# Shaping a nanobody against a PqqD family protein

A tryptophan on a β-strand marks this site on a PqqD family protein from Chloroflexota, which also takes in a nearby helix and loops. The binder is a nanobody, numbered sequentially along its chain, as is the target. All structures and changes in affinity are computed, and none has been tested experimentally.

Target sequence: MNNYPIIHPGLTWRLLDGEAVIVSPVTGEIRVLNQVGAEIWQMVANDFTFAQIVSAITKQYGLSAKEAESDLSNFLVDLEDRGLISWQK

Starting nanobody: EVQLQESGGGLVQAGGSLRLSCAASGSIFNAISAGWYRQAPGKQREVVAVITSLGITMYVDSVKGRFTISRDNAKNTVYLQMNSLKPEDTAVYYCNVKLGEEPIYDEWGKGTLVTVSS

The two are predicted to dock like this:
């Protein structure tokens, strides 16, 4: 019913000083997410749905739902393109 | 291996409060996150609240402003303060922690029932 992003199995990641450091087993690339990205990453890791993440971002940063959906979608597409997440389970 | 034990559930009138506790059998100081999930009858288990290793808290919209997650590292305990309870909050509440580094894995409690009557 609800689509939600899922951390790609086999990733190594850690939180360091409010940022997320992620190593892709597919590309070997190291990706550092700033504080905002790290918060979204943590929501993904803790089974928040896309809609729940949009709601959190809207309230946290005072964005319209449309702006938050667009920004989140673009961010998650980038993560998916890098092999860091997939959708649903 | 860390085992989690929830307590504090029960029957409460709408508008009331409960405090859930999740005691861990070992250190959860280095857990990446700790959280509370709930499962209402006939529904899928859903996340309610999460606290990260850096103390950042995250809530689903339906409980924000009413529920507060916290942790006491000295007692290896995670709490969920639930205020202004509604019948819709009726569910089994489960504690979760994310541990390890490679792989990161979940530990789950057995659950504690919260029933909110109108």
């Amino acid at each position: 019913m609800n689509n939600y992003p899922i951390i790609h199995p086999g990733l190594t990641w850690r939180l360091l000083d409010g940022e997320a450091v992620i190593v892709s087993p597919v590309t070997g690339e190291i990706r550092v997410l700033n504080q905002v990205g790290a918060e979204i990453w943590q929501m993904v890791a803790n089974d928040f749905t896309f809609a729940q993440i949009v709601s959190a971002i809207t309230k946290q940063y005072g964005l319209s739902a449309k702006e938050a959906e667009s920004d989140l979608s673009n961010f998650l597409v980038d993560l998916e393109d890098r092999g860091l997440i997939s959708w649903q389970k | 291996e860390v085992q989690l034990q929830e307590s504090g559930g029960g029957l409460v009138q709408a508008g009331g409060s409960l405090r859930l506790s999740c005691a861990a059998s070992g250190s959860i100081f280095n857990a990446i996150s700790a959280g509370w999930y709930r499962q209402a009858p006939g529904k899928q288990r859903e996340v309610v609240a999460v606290i990260t290793s850096l103390g950042i808290t995250m809530y689903v919209d339906s409980v924000k402003g009413r529920f507060t997650i916290s942790r006491d590292n000295a007692k290896n305990t995670v709490y969920l303060q639930m205020n202004s309870l509604k019948p819709e909050d009726t569910a089994v509440y489960y504690c979760n922690v994310k541990l390890g580094e490679e792989p990161i894995y979940d530990e789950w409690g057995k659950g504690t029932l919260v029933t909110v009557s109108s």

Each round swaps binder residues in the current lead, the best design so far, and is judged against it.

## The helix face and the tryptophan

Round 1 combines V50T and K98S. Val50 in CDR2 and Lys98 in CDR3 both rest against target Asn46, and Lys98 hydrogen-bonds to the backbone of target Ala45. Predicted affinity is far lower, and no reliable binding pose emerges. Serine probably cannot match lysine's reach, though either swap could be responsible.

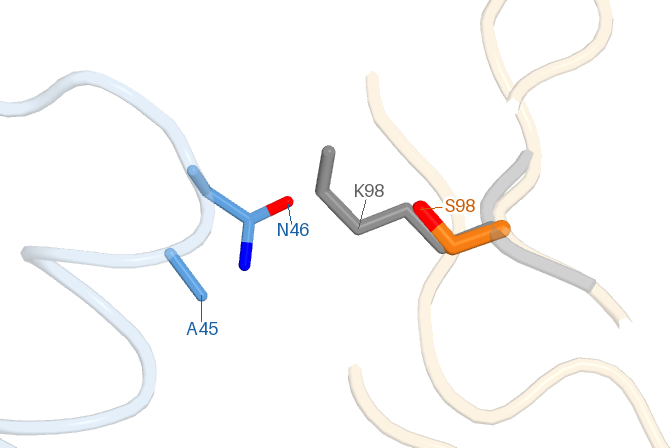
K98S beside target Ala45 and Asn46, with the old side chain gray, the new one orange and target residues blue. Throughout, dashed lines are the polar contacts of just the one model drawn; only those that persist from model to model count as bonds in the text.

Round 2 pairs N30S, at a CDR1 position with no lasting contact, with I104P, where the CDR3 isoleucine lies against target Trp13. Predicted affinity decreases. Binder Ile32 reaches target Leu15, but Pro104 holds no steady contact, so losing the packing on the indole ring is a plausible cost.

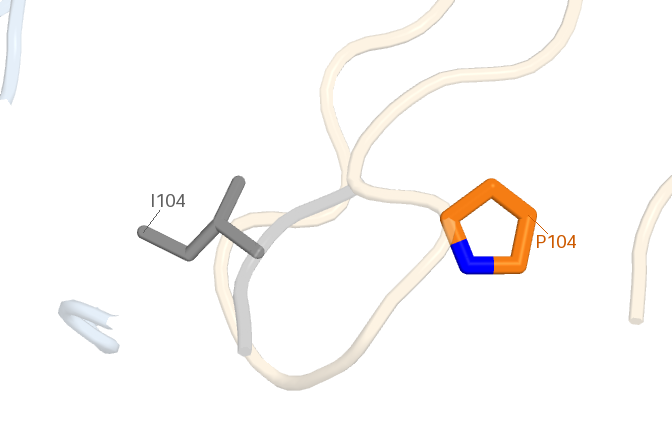
The I104P swap in CDR3.

Round 3 makes S33F, V50A, T52S and Y59R. Ser33 hydrogen-bonds to target Asn46, Val50 and Thr52 pack against target Asn46 and Gln42 respectively, and Tyr59 grazes target Phe48. Predicted affinity drops sharply, and the complex cannot be modeled with confidence. Replacing a hydroxyl with a bulky ring while trimming its neighbors may spoil the fit to these amides.

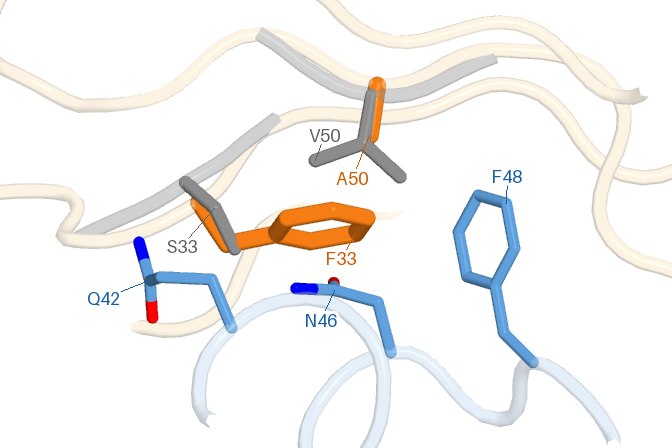
S33F and V50A with target Gln42, Asn46 and Phe48.

In round 4, A34T changes a CDR1 residue without a steady partner, and T52N replaces the threonine on target Gln42. Predicted affinity is essentially unchanged, and the starting design stays. Asn52 hydrogen-bonds to Gln42 and touches target Leu15, but binder Lys98 loses its backbone bond, perhaps canceling the gain.

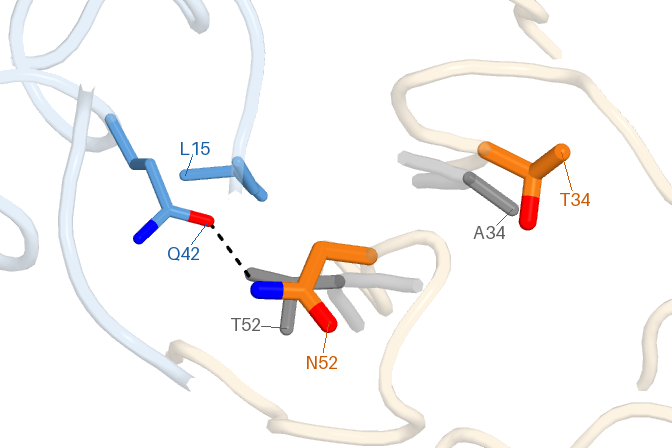
T52N and A34T with target Leu15 and Gln42.

## The strand and the helix end

Round 5 brings G100E and I104V to CDR3, where Gly100 has no regular contact and Ile104 leans on target Trp13. Predicted affinity is higher, making this the current lead. Glu100 forms a salt bridge with target Arg14, while Val104 keeps the Trp13 packing and adds a backbone-to-backbone hydrogen bond with target Leu11. Both charge pairing and a closer fit to the strand may contribute.

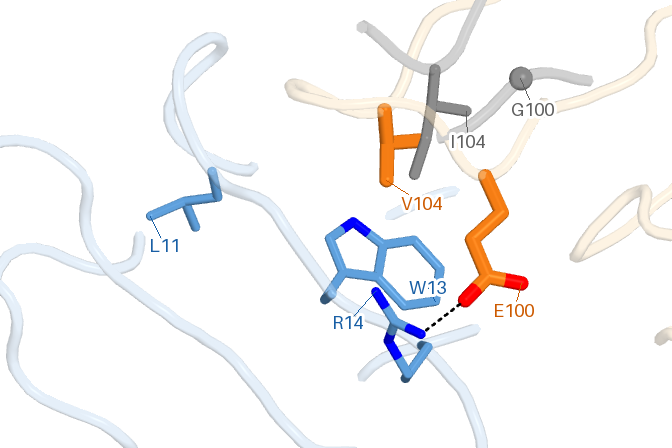
I104V and G100E with target Leu11, Trp13 and Arg14.

Round 6 tries K98L and P103I. Lys98 contacts target Ala45 and Asn46, and Pro103 sits against target Gly10. Predicted affinity falls steeply, leaving no dependable pose. Leucine, like serine earlier, lacks the amino group that bonds to the Ala45 backbone, although removing proline could also loosen the loop.

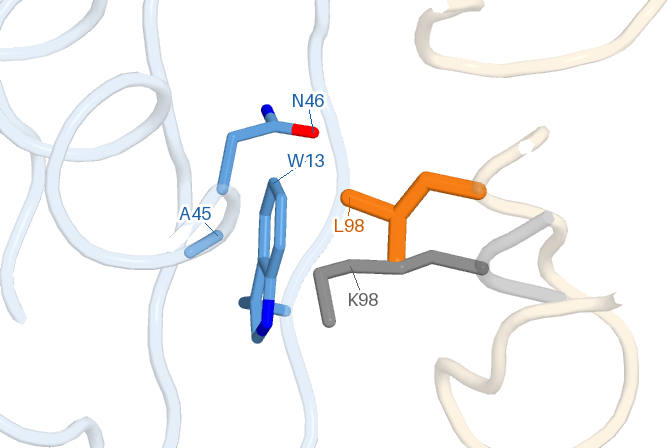
K98L with target Trp13, Ala45 and Asn46.

Round 7 tests V50S alone, replacing the valine against target Asn46. Predicted affinity is lower. Ser50 keeps that contact and even adds a hydrogen bond, but binder Met58 leaves target Gln42. Valine's nonpolar bulk seems more useful here than a hydroxyl, consistent with the threonine and alanine variants.

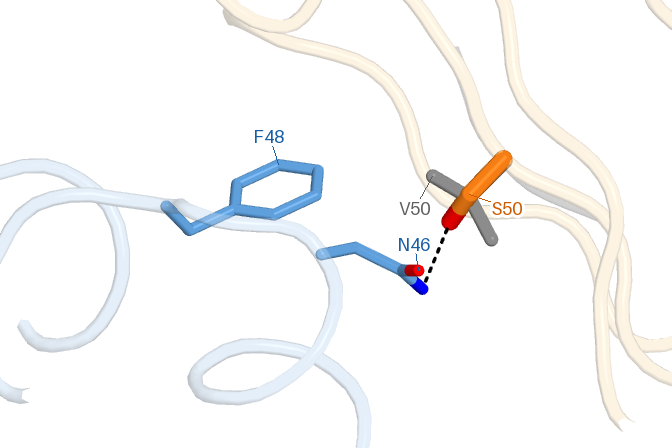
V50S with target Asn46 and Phe48.

## The target's strand and the loop beyond it

Round 8 combines S53H, L54R, E102H and P103V. Ser53, Leu54 and Glu102 only brush target Leu15, Gly18 and Thr12, respectively, while Pro103 meets target Gly10. Predicted affinity decreases. Val103 packs on Thr12 and CDR3 gains bonds to the strand's backbone, but binder Thr52 and Met58 leave target Gln42, and binder Asp61 loses its salt bridge to target Lys59. The helical side apparently loses more than the strand gains.

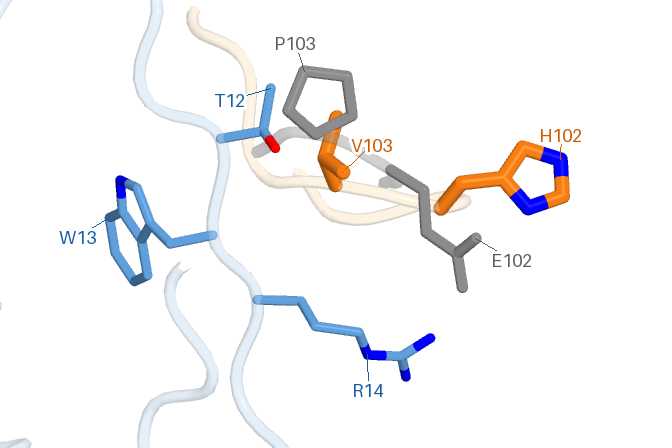
P103V and E102H with target Thr12, Trp13 and Arg14.

Round 9 makes only L54E, at the CDR2 leucine that skims target Gly18. Predicted affinity increases, and the variant becomes the current lead. Glu54 packs against target Asp17 and hydrogen-bonds to the backbone of Asp17 and Gly18, while binder Thr52 reaches target Leu15. A carboxylate can accept bonds from backbone NH groups, which probably outweighs having another acid nearby.

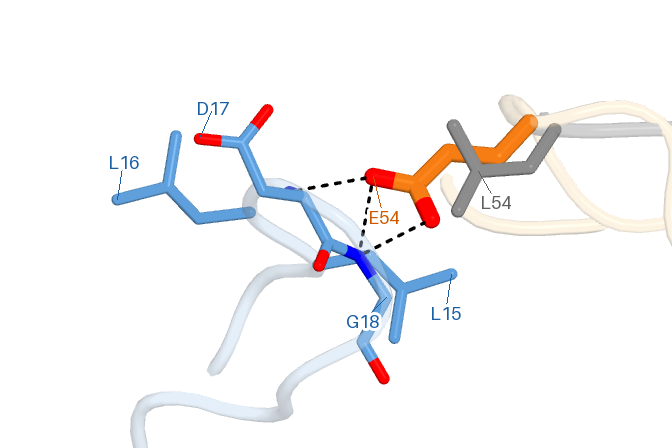
L54E with target Leu15, Leu16, Asp17 and Gly18.

Round 10 introduces I32L, S33D, Y59K and E100V. Ile32 in CDR1 covers target Trp13 and Leu15, and Glu100 pairs with target Arg14; Ser33 and Tyr59 make only glancing contacts. Predicted affinity is much lower, and the pose shifts. Asp33 bonds to target Asn46 and Val100 finds target Trp13 and Ala45, but Leu32 loses its hold, the Arg14 salt bridge disappears and binder Glu54 releases the Asp17 backbone. These losses likely add up.

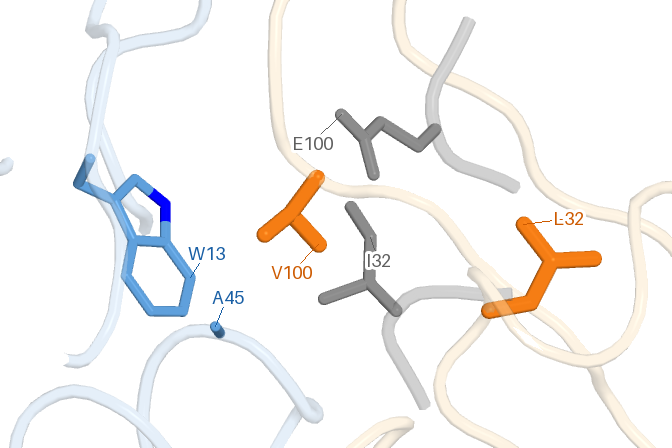
E100V and I32L with target Trp13 and Ala45.

## Around Thr12 and the helix amides

Round 11 applies E102N to the glutamate now resting on target Thr12. Predicted affinity decreases. Asn102 bonds to the backbone of target Leu11, but the binder shifts, pulling its Ile32 off target Trp13 and Leu15 and its Tyr37 from the target Asn46 backbone. The new bond may come at the expense of the wider fit.

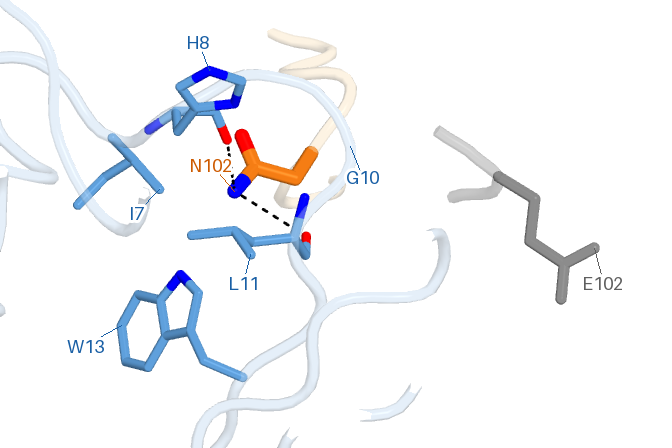
E102N with target Gly10, Leu11 and Trp13.

Round 12 changes the same Thr12-facing glutamate with E102Q. Predicted affinity holds about level, and the current lead stays. Gln102 preserves the packing, suggesting that length and shape matter more here than charge.

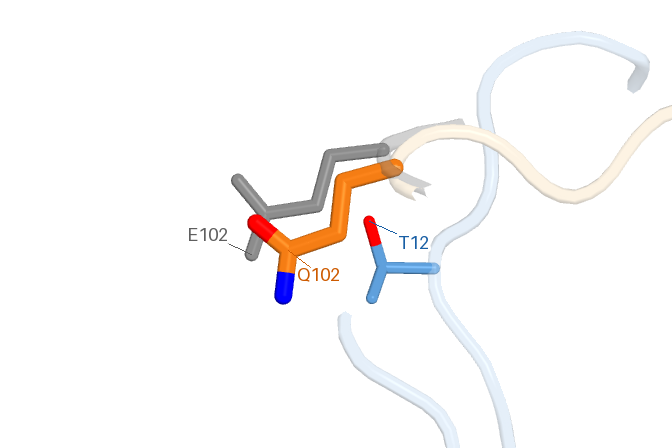
E102Q beside target Thr12.

Round 13 joins S33N and V104L. Ser33 lightly touches target Gln42 and Asn46, while Val104 packs on target Trp13 and bonds to the target Leu11 backbone. Predicted affinity is lower. Asn33 hydrogen-bonds to both amides, but Leu104 keeps only the Trp13 contact, and binder Glu100 and Pro103 lose target Arg14 and Gly10. The larger leucine may unseat CDR3.

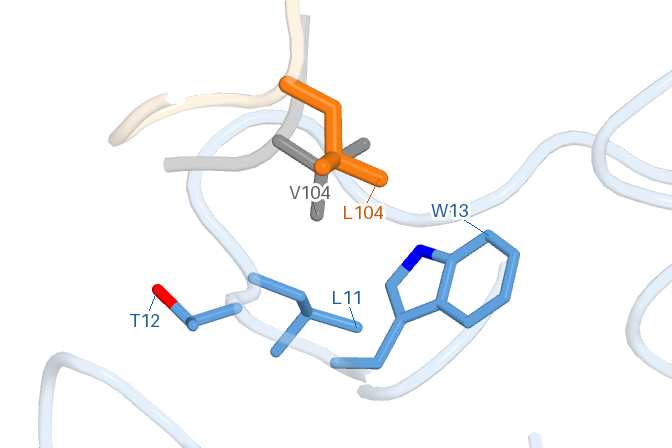
V104L with target Leu11, Thr12 and Trp13.

Round 14 makes I56V, N96M, E101L and E102F. Glu102 lies on target Thr12, whereas Ile56, Asn96 and Glu101 merely graze target Glu39, Asn46 and Thr12, respectively. A large decrease in predicted affinity follows. Phe102 moves to target Pro25, binder Val104 loses its backbone bond and binder Ile32 leaves target Leu15. Greasy replacements may redirect CDR3, but no swap is isolated.

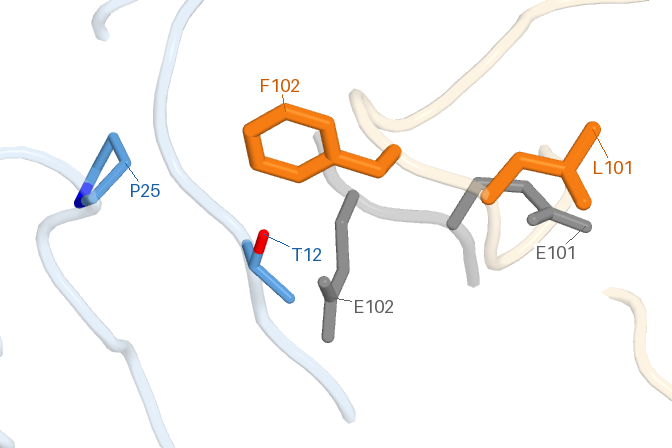
E102F and E101L with target Thr12 and Pro25.

Round 15 combines N30S, S33N, I56A and E101G. Asn30 has no stable partner, and the others have faint contacts on the target: Ser33 with Gln42 and Asn46, Ile56 with Glu39, and Glu101 with Thr12. Predicted affinity increases, and all four swaps enter the current lead. Asn33 again bonds to both amides, this time with Val104 retained, although some packing elsewhere is lost. Those bonds and glycine's flexibility could both help, but the credit cannot be divided.

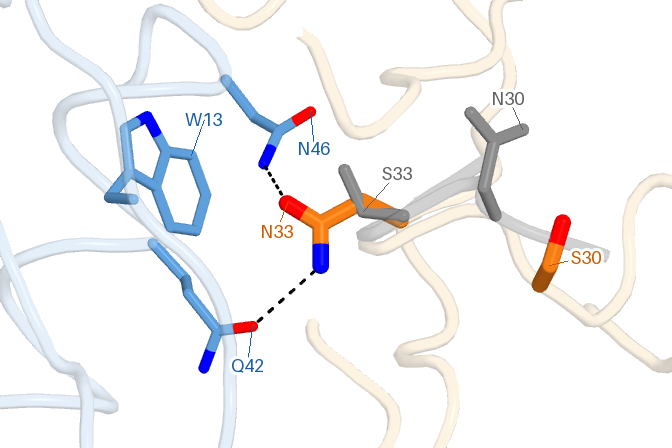
S33N and N30S with target Trp13, Gln42 and Asn46.

Round 16 tests E102H alone, where the glutamate now only brushes target Thr12. Predicted affinity is far lower. His102 finds no steady partner, and binder Asn33 loses its bond to target Asn46. The contacts hardly explain so large a change, which may reflect altered loop shape.

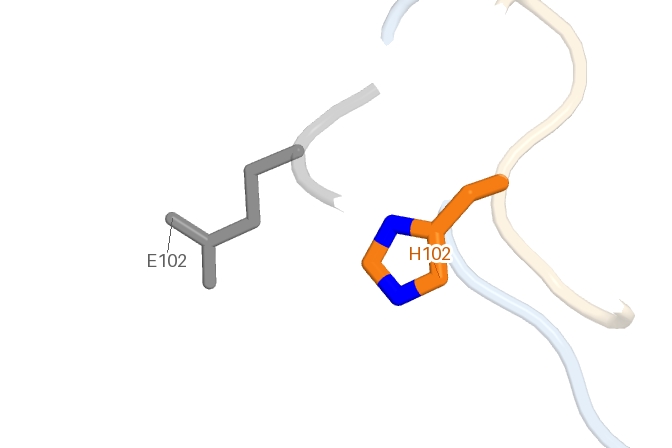
The E102H swap in CDR3.

Round 17 makes G101V at the glycine skimming target Thr12. Predicted affinity decreases sharply. Val101 adds no real contact, while binder Val104 and Asn33 lose their bonds to target Leu11 and Gln42. A branched hydrophobic residue probably constrains this loop poorly, which would also fit the earlier leucine variant.

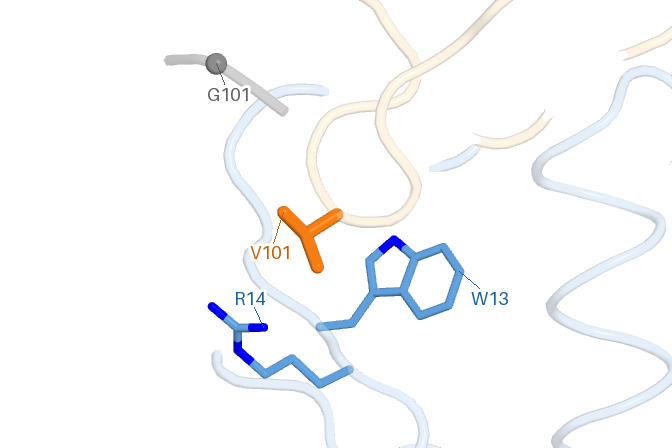
G101V with target Trp13 and Arg14.

## What the site asks of a binder

The best design comes from round 15 and carries N30S, S33N, L54E, I56A, G100E, E101G and I104V. Its modeled interface is confident, and its predicted affinity is far higher than the starting nanobody's.

Final nanobody: EVQLQESGGGLVQAGGSLRLSCAASGSIFSAINAGWYRQAPGKQREVVAVITSEGATMYVDSVKGRFTISRDNAKNTVYLQMNSLKPEDTAVYYCNVKLEGEPVYDEWGKGTLVTVSS

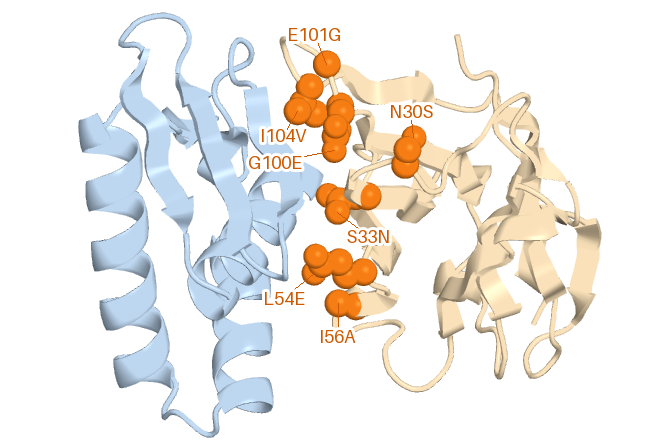
The final complex, with the target pale blue, the binder pale orange and side chains changed from the start as orange spheres.

Along the strand, the predictions favor branched nonpolar binder residues, Ile32 and Val104, against target Trp13, with a backbone bond to target Leu11. The target's Asp17–Gly18 backbone suits glutamate at binder position 54. Glu100 is also favored, though only tested alongside other swaps.

On the helical side, the favored arrangement places binder Asn33 against target Gln42 and Asn46, nonpolar Val50 on Asn46, and the long Lys98 at the target Ala45 backbone. Untested binder residues complete the interface: Tyr37 bonds to target Asn46 and Asp47, Val47, Met58 and Val60 surround target Phe48, and Asp61 pairs with target Lys59.

In CDR3, the predictions favor glycine at 101, glutamate or glutamine at 102, and keeping Pro103. They argue against valine at 101, shorter or ring-bearing side chains at 102, proline or leucine at 104, and any new hydrogen bond that costs established packing elsewhere.